# Tuning a minibinder against a PAC domain-containing protein

An exposed β-strand poses a mixed chemical problem: its backbone offers hydrogen bonds, while the greasy and charged side chains around it all have to be accommodated. That was the situation for a 94-residue minibinder against a PAC domain-containing protein from Poseidonibacter parvus.

Target sequence: MAWYENRIHVDDLEKRTRLYEKLLLGKIDEYNLEIRVLNSSDEYKWVKSFSKAVKESEGQSVKKIIHTLVDISNEKEKTFEVEALKNKLKELDTKK

Starting binder: HEESEEEFLERFLERFDRPLDKFRDLLVKNGVDVEEIKKVLKAQARKVREEGERPFLDLVIENPDDGREVLFEFDPDGITVYIVDPRDEERLRQ

Every structure and binding outcome here came from prediction, and none was measured. Each design was made by mutating the binder in the best design so far.

## 1. p.Phe56Val/p.Val60Ile

The model said p.Phe56Val/p.Val60Ile strengthened the interface. In a binder loop, Phe56 had only grazed the target, whereas Val56 rested against target Thr68. On the binder's first strand, Ile60 retained the contacts with target Tyr4 and His67, and its longer side chain also reached Leu69. Binder Pro55 and Leu57 gained backbone hydrogen bonds to target Asp71 and Leu69, respectively. Better packing and strand pairing probably helped, though neither mutation could be credited alone. Both were kept.

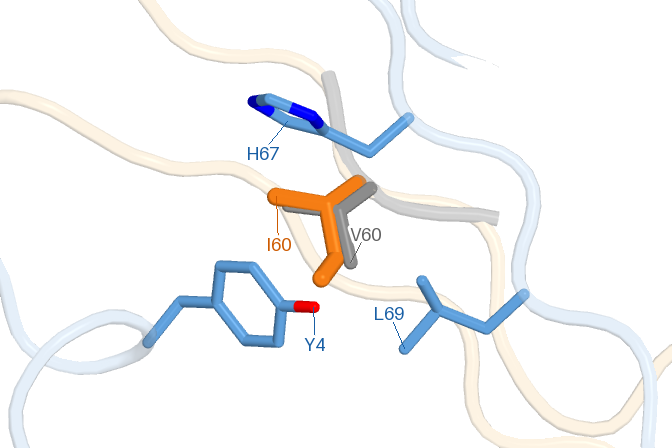
The p.Val60Ile site, with the old side chain gray, the new one orange, and target Tyr4, His67 and Leu69 blue. Dashes in these pictures mark polar contacts in a single prediction; the description keeps to bonds found in a majority of the models.

## 2. p.Val32Thr

Given p.Val32Thr, the binder was predicted to bind about as well as before. Valine and threonine alike only brushed target Lys64 from this loop, so the added hydroxyl apparently had little to do. Val32 stayed.

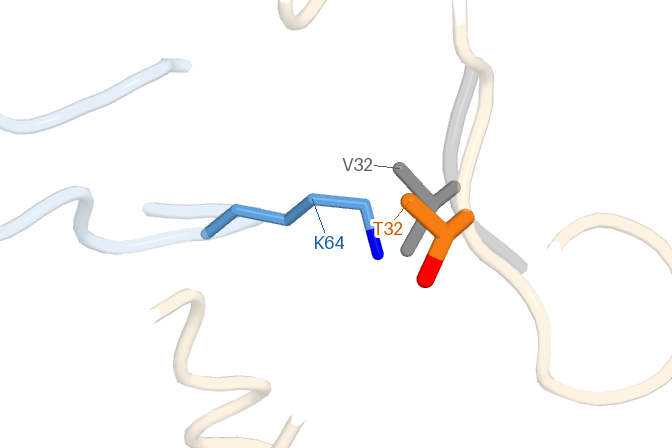
The p.Val32Thr site beside target Lys64.

## 3. p.Asp58Glu

With p.Asp58Glu, predicted affinity rose. On the first strand, Asp58 had lain against target Leu69 and paired with its backbone. Glu58 did the same and added a salt bridge to target Arg7, presumably because the extra methylene brought the carboxylate within reach. This mutation was carried forward.

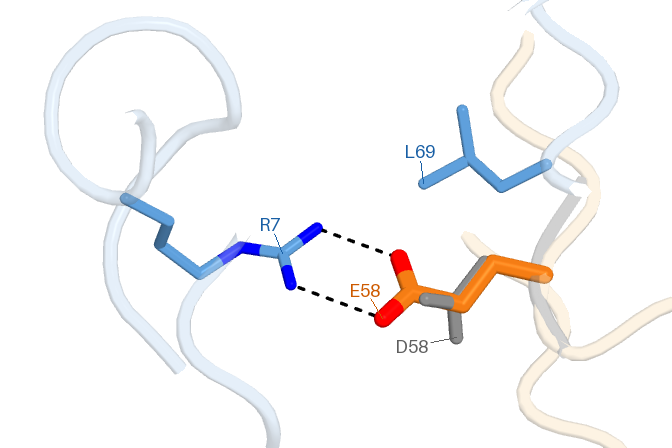
The p.Asp58Glu site with target Arg7 and Leu69.

## 4. p.Glu62Arg

According to the model, p.Glu62Arg weakened the interface. Further along that strand, Glu62 had hydrogen-bonded to target Tyr20 and His67. Arginine preserved the Tyr20 bond and the backbone pairing with target Ile65, but lost the His67 bond and the close packing. A long cationic donor seemed a poor substitute for a carboxylate acceptor, and Glu62 remained.

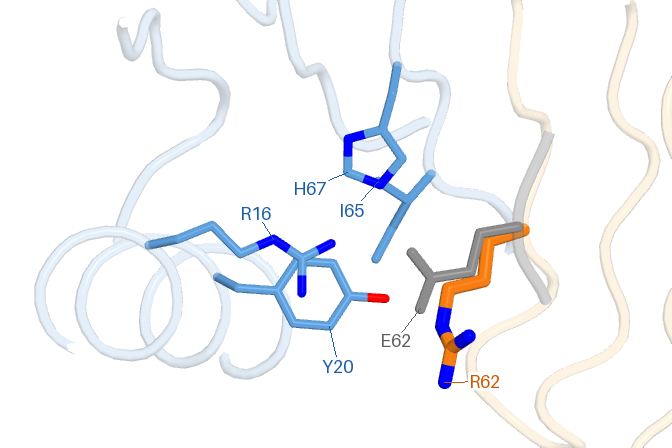
The p.Glu62Arg site among target Arg16, Tyr20, Ile65 and His67.

## 5. p.Val32Leu

A binder carrying p.Val32Leu was expected to bind much the same. The longer leucine settled against target Lys64, which valine had only skimmed. Extra contact with a flexible lysine was perhaps worth little, and the mutation was not adopted.

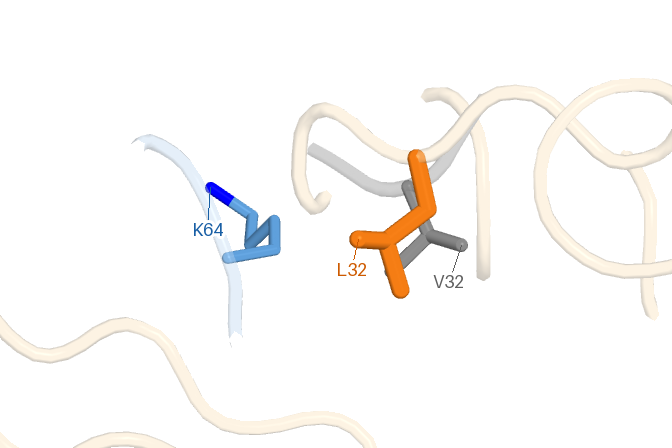
The p.Val32Leu site next to target Lys64.

## 6. p.Glu51Lys

After p.Glu51Lys, computed affinity held about steady. On the binder's second helix, Glu51 had formed a salt bridge with target Lys48 and touched Phe50 and Val70, while lysine found no lasting partner. The contacts did not explain why that loss was tolerated. The best design so far was unchanged.

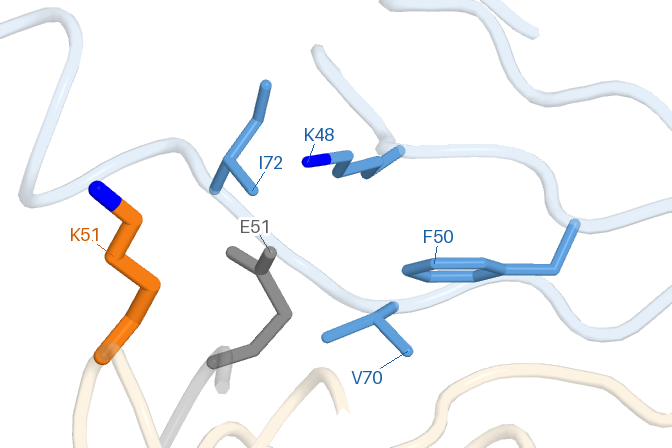
The p.Glu51Lys site with target Lys48, Phe50, Val70 and Ile72.

## 7. p.Pro55Asn

The model indicated that p.Pro55Asn strengthened the interface. The loop proline had leaned on target Asp71 and paired with its backbone, and asparagine also hydrogen-bonded to that backbone. Elsewhere, binder Gln44 gained contact with target Phe50, while binder Gly31 lost its bond to target Lys64. Removing the rigid ring may have let the loop and neighboring helix settle, though the local contacts gave no clear reason. Asn55 was kept.

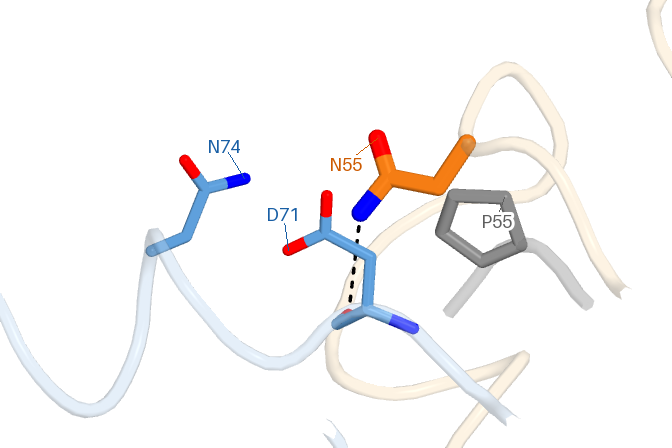
The p.Pro55Asn site near target Asp71 and Asn74.

## 8. p.Gln44Phe

Given p.Gln44Phe, the binder was predicted to bind worse. From the second helix, Gln44 had hydrogen-bonded to the target backbone at Lys48 and Thr68, and to the Thr68 side chain. Phenylalanine lay against target Phe50, Ser51 and Lys52, but its ring could not supply those bonds, and packing apparently did not compensate. It was dropped.

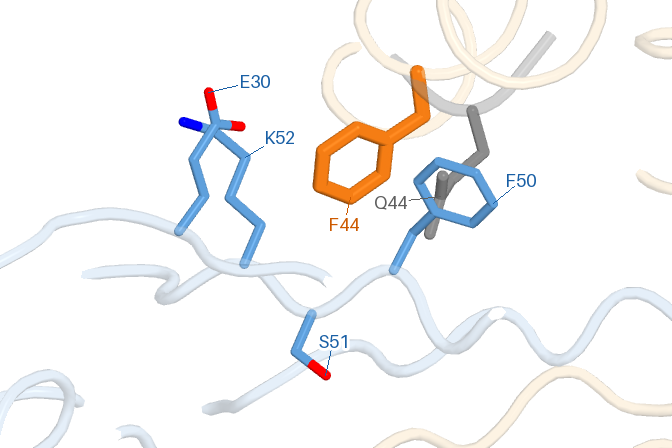
The p.Gln44Phe site with target Glu30, Phe50, Ser51 and Lys52, the old binder overlaid on the new pose.

## 9. p.Glu58Leu

With p.Glu58Leu, modelled affinity fell. Leucine maintained both packing and backbone pairing with target Leu69 but gave up the salt bridge to target Arg7. Together with the aspartate comparison, this suggested that the position needed both negative charge and reach. Glu58 stayed.

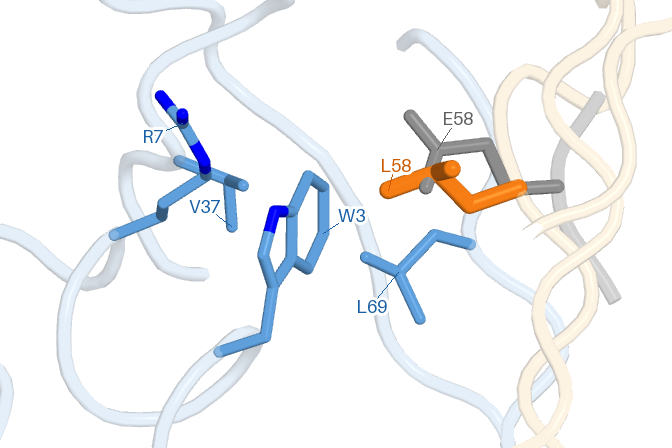
The p.Glu58Leu site among target Trp3, Arg7, Val37 and Leu69.

## 10. p.Gln44Asn

The model said p.Gln44Asn greatly weakened the interface. Asparagine still hydrogen-bonded to target Thr68, but lost glutamine's bonds to the target backbone and its contact with target Phe50 and Val70. The same amide on an arm one carbon shorter probably could not span the gap. Gln44 was retained.

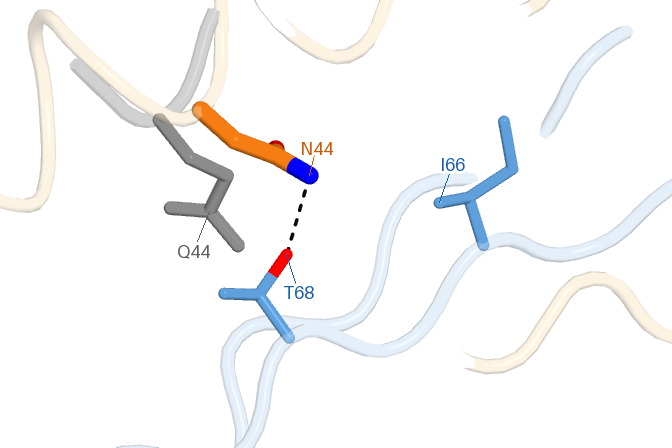
The p.Gln44Asn site with target Ile66 and Thr68, the old binder overlaid on the new pose.

## 11. p.Val40Thr/p.Pro86Trp

A binder carrying p.Val40Thr/p.Pro86Trp was expected to bind far worse. On the second helix, Val40 had nestled among target Phe50, Lys52, Ile66 and Thr68, whereas threonine held only Lys52 and Ile66. At binder loop position 86, proline and tryptophan both touched target Trp3. A hydroxyl in a largely greasy patch was a plausible cause, but the bulky tryptophan could not be ruled out. Neither was kept.

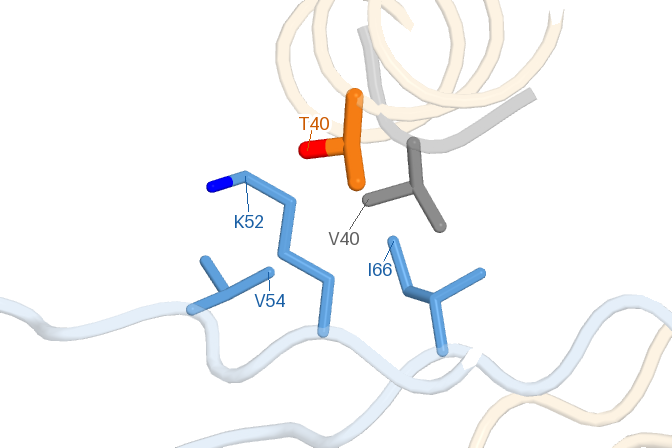
The p.Val40Thr site with target Lys52, Val54 and Ile66, the old binder overlaid on the new pose.

## 12. p.Glu62Tyr

After p.Glu62Tyr, predicted affinity dropped. Tyrosine kept only the backbone pairing with target Ile65, losing glutamate's packing and its hydrogen bonds to target Tyr20 and His67. As with arginine, a larger side chain seemed unable to replace the carboxylate, so Glu62 stayed.

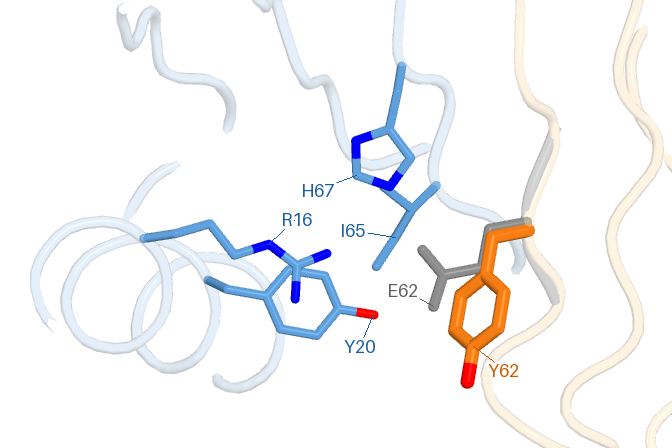
The p.Glu62Tyr site among target Arg16, Tyr20, Ile65 and His67.

## 13. p.Glu51Asp

In the model, p.Glu51Asp weakened the interface. Binder Glu51 had changed partners since design 6, and by now lay against target Asp71 and Ile72 and hydrogen-bonded to the backbone of Asn74 and Glu75. The shorter aspartate traded these for a salt bridge to target Lys48. That bridge had seemed dispensable when lysine was tried, so the newer contacts may have mattered more. The mutation was discarded.

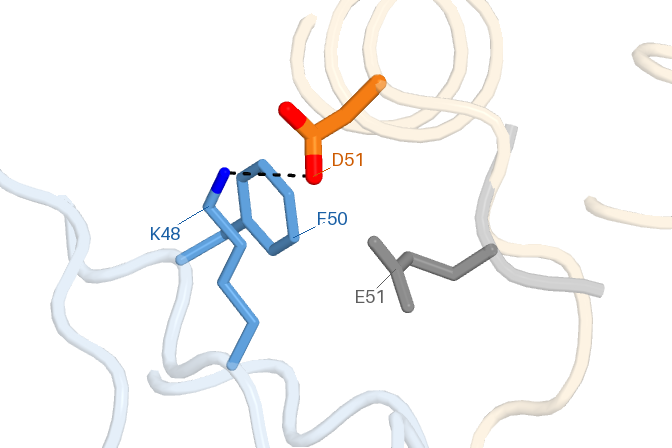
The p.Glu51Asp site with target Lys48 and Phe50, the old binder overlaid on the new pose.

## 14. p.Leu57His

Given p.Leu57His, the binder was predicted to bind less well. On the first strand, Leu57 had made only glancing contact with target Leu69 and Val70. Histidine paired with the Leu69 backbone and touched target Asp71, so the contacts did not account for the decline. Leucine may have suited the binder's own fold better, and it stayed.

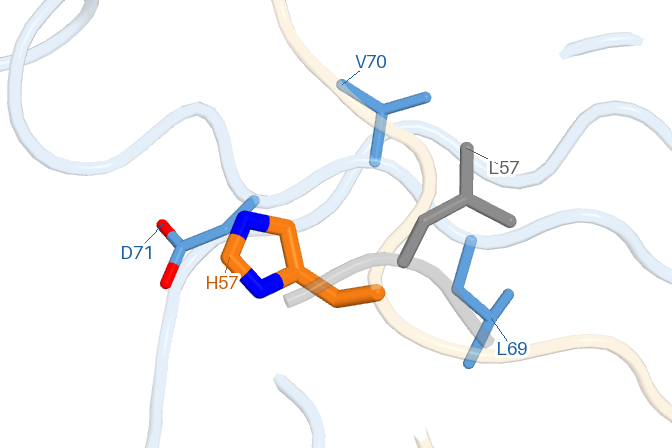
The p.Leu57His site beside target Leu69, Val70 and Asp71.

## 15. p.Ile61Thr/p.Pro64Val

With p.Ile61Thr/p.Pro64Val, computed affinity fell sharply. Ile61, on the first strand, had scarcely met the target, but Pro64 in the following loop had fitted against target Leu24, Lys63 and Lys64. Neither replacement held a stable contact, and the binder shifted on the target. Losing proline's shape or making the strand more polar could each have been responsible. Both mutations were dropped.

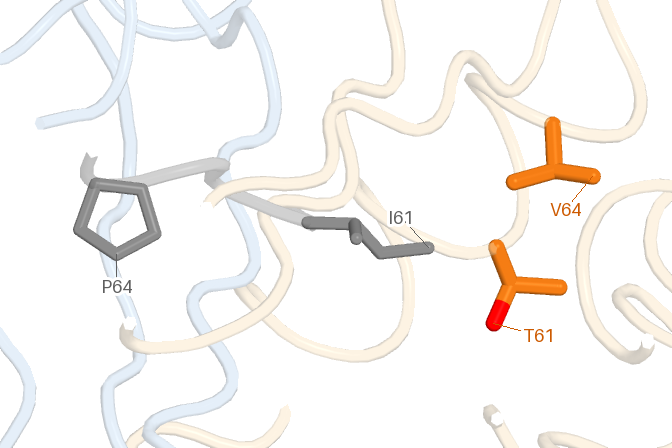
The p.Ile61Thr/p.Pro64Val sites, the old binder overlaid on the new pose.

## 16. p.Glu36Arg

The model said p.Glu36Arg weakened the interface. On the second helix, Glu36 had only brushed target Ile66, while arginine reached target Val54 and Glu56 and bonded to the backbone of Lys55 and Glu56. Further along the helix, however, binder Gln44 and Val48 lost contact with target Phe50 and Val70, respectively. The new contacts may have come at the expense of more useful ones. Glu36 remained.

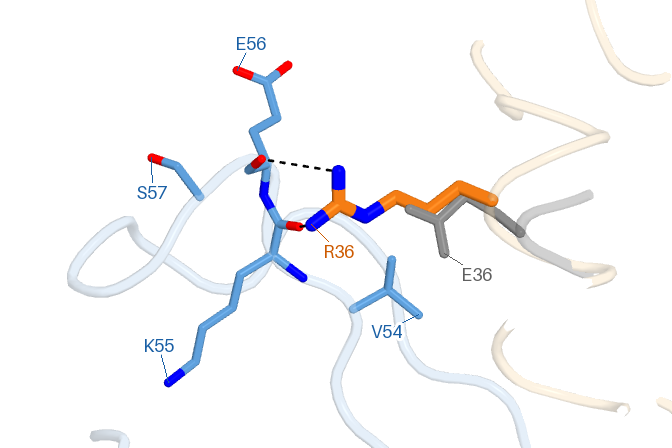
The p.Glu36Arg site with target Val54, Lys55, Glu56 and Ser57, the old binder overlaid on the new pose.

## What the predictions favored

Design 7 was the best overall. It carried p.Pro55Asn/p.Phe56Val/p.Asp58Glu/p.Val60Ile, had a confidently modelled interface, and was predicted to bind far better than the start.

Final binder: HEESEEEFLERFLERFDRPLDKFRDLLVKNGVDVEEIKKVLKAQARKVREEGERNVLELIIENPDDGREVLFEFDPDGITVYIVDPRDEERLRQ

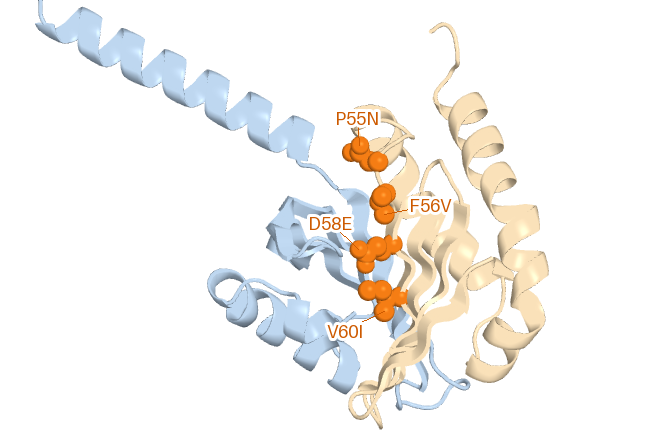
The final complex, with the target pale blue, the binder pale orange and the mutated side chains as orange spheres.

The predictions favored a binder strand paired with target Ile65, His67 and Leu69. Along it, they preferred glutamate at 58 to reach target Arg7, and glutamate at 62 to bond with target Tyr20 and His67. The binder's aliphatic Val56 and Ile60 were favored as a pair, and asparagine beat proline at 55.

On the binder's second helix, they favored glutamine's length and hydrogen bonding at 44 and, with Asn55 present, glutamate over aspartate at 51. The nonpolar Val40 and Pro64 looked worth preserving, although each was only changed alongside another residue. Binder position 32 tolerated both substitutions tried.

They argued against shortening the long polar side chains, swapping them for hydrophobic or aromatic ones, or reversing the charge at 62. Added contacts alone, as with binder Arg36 and His57, did not bring better predicted binding.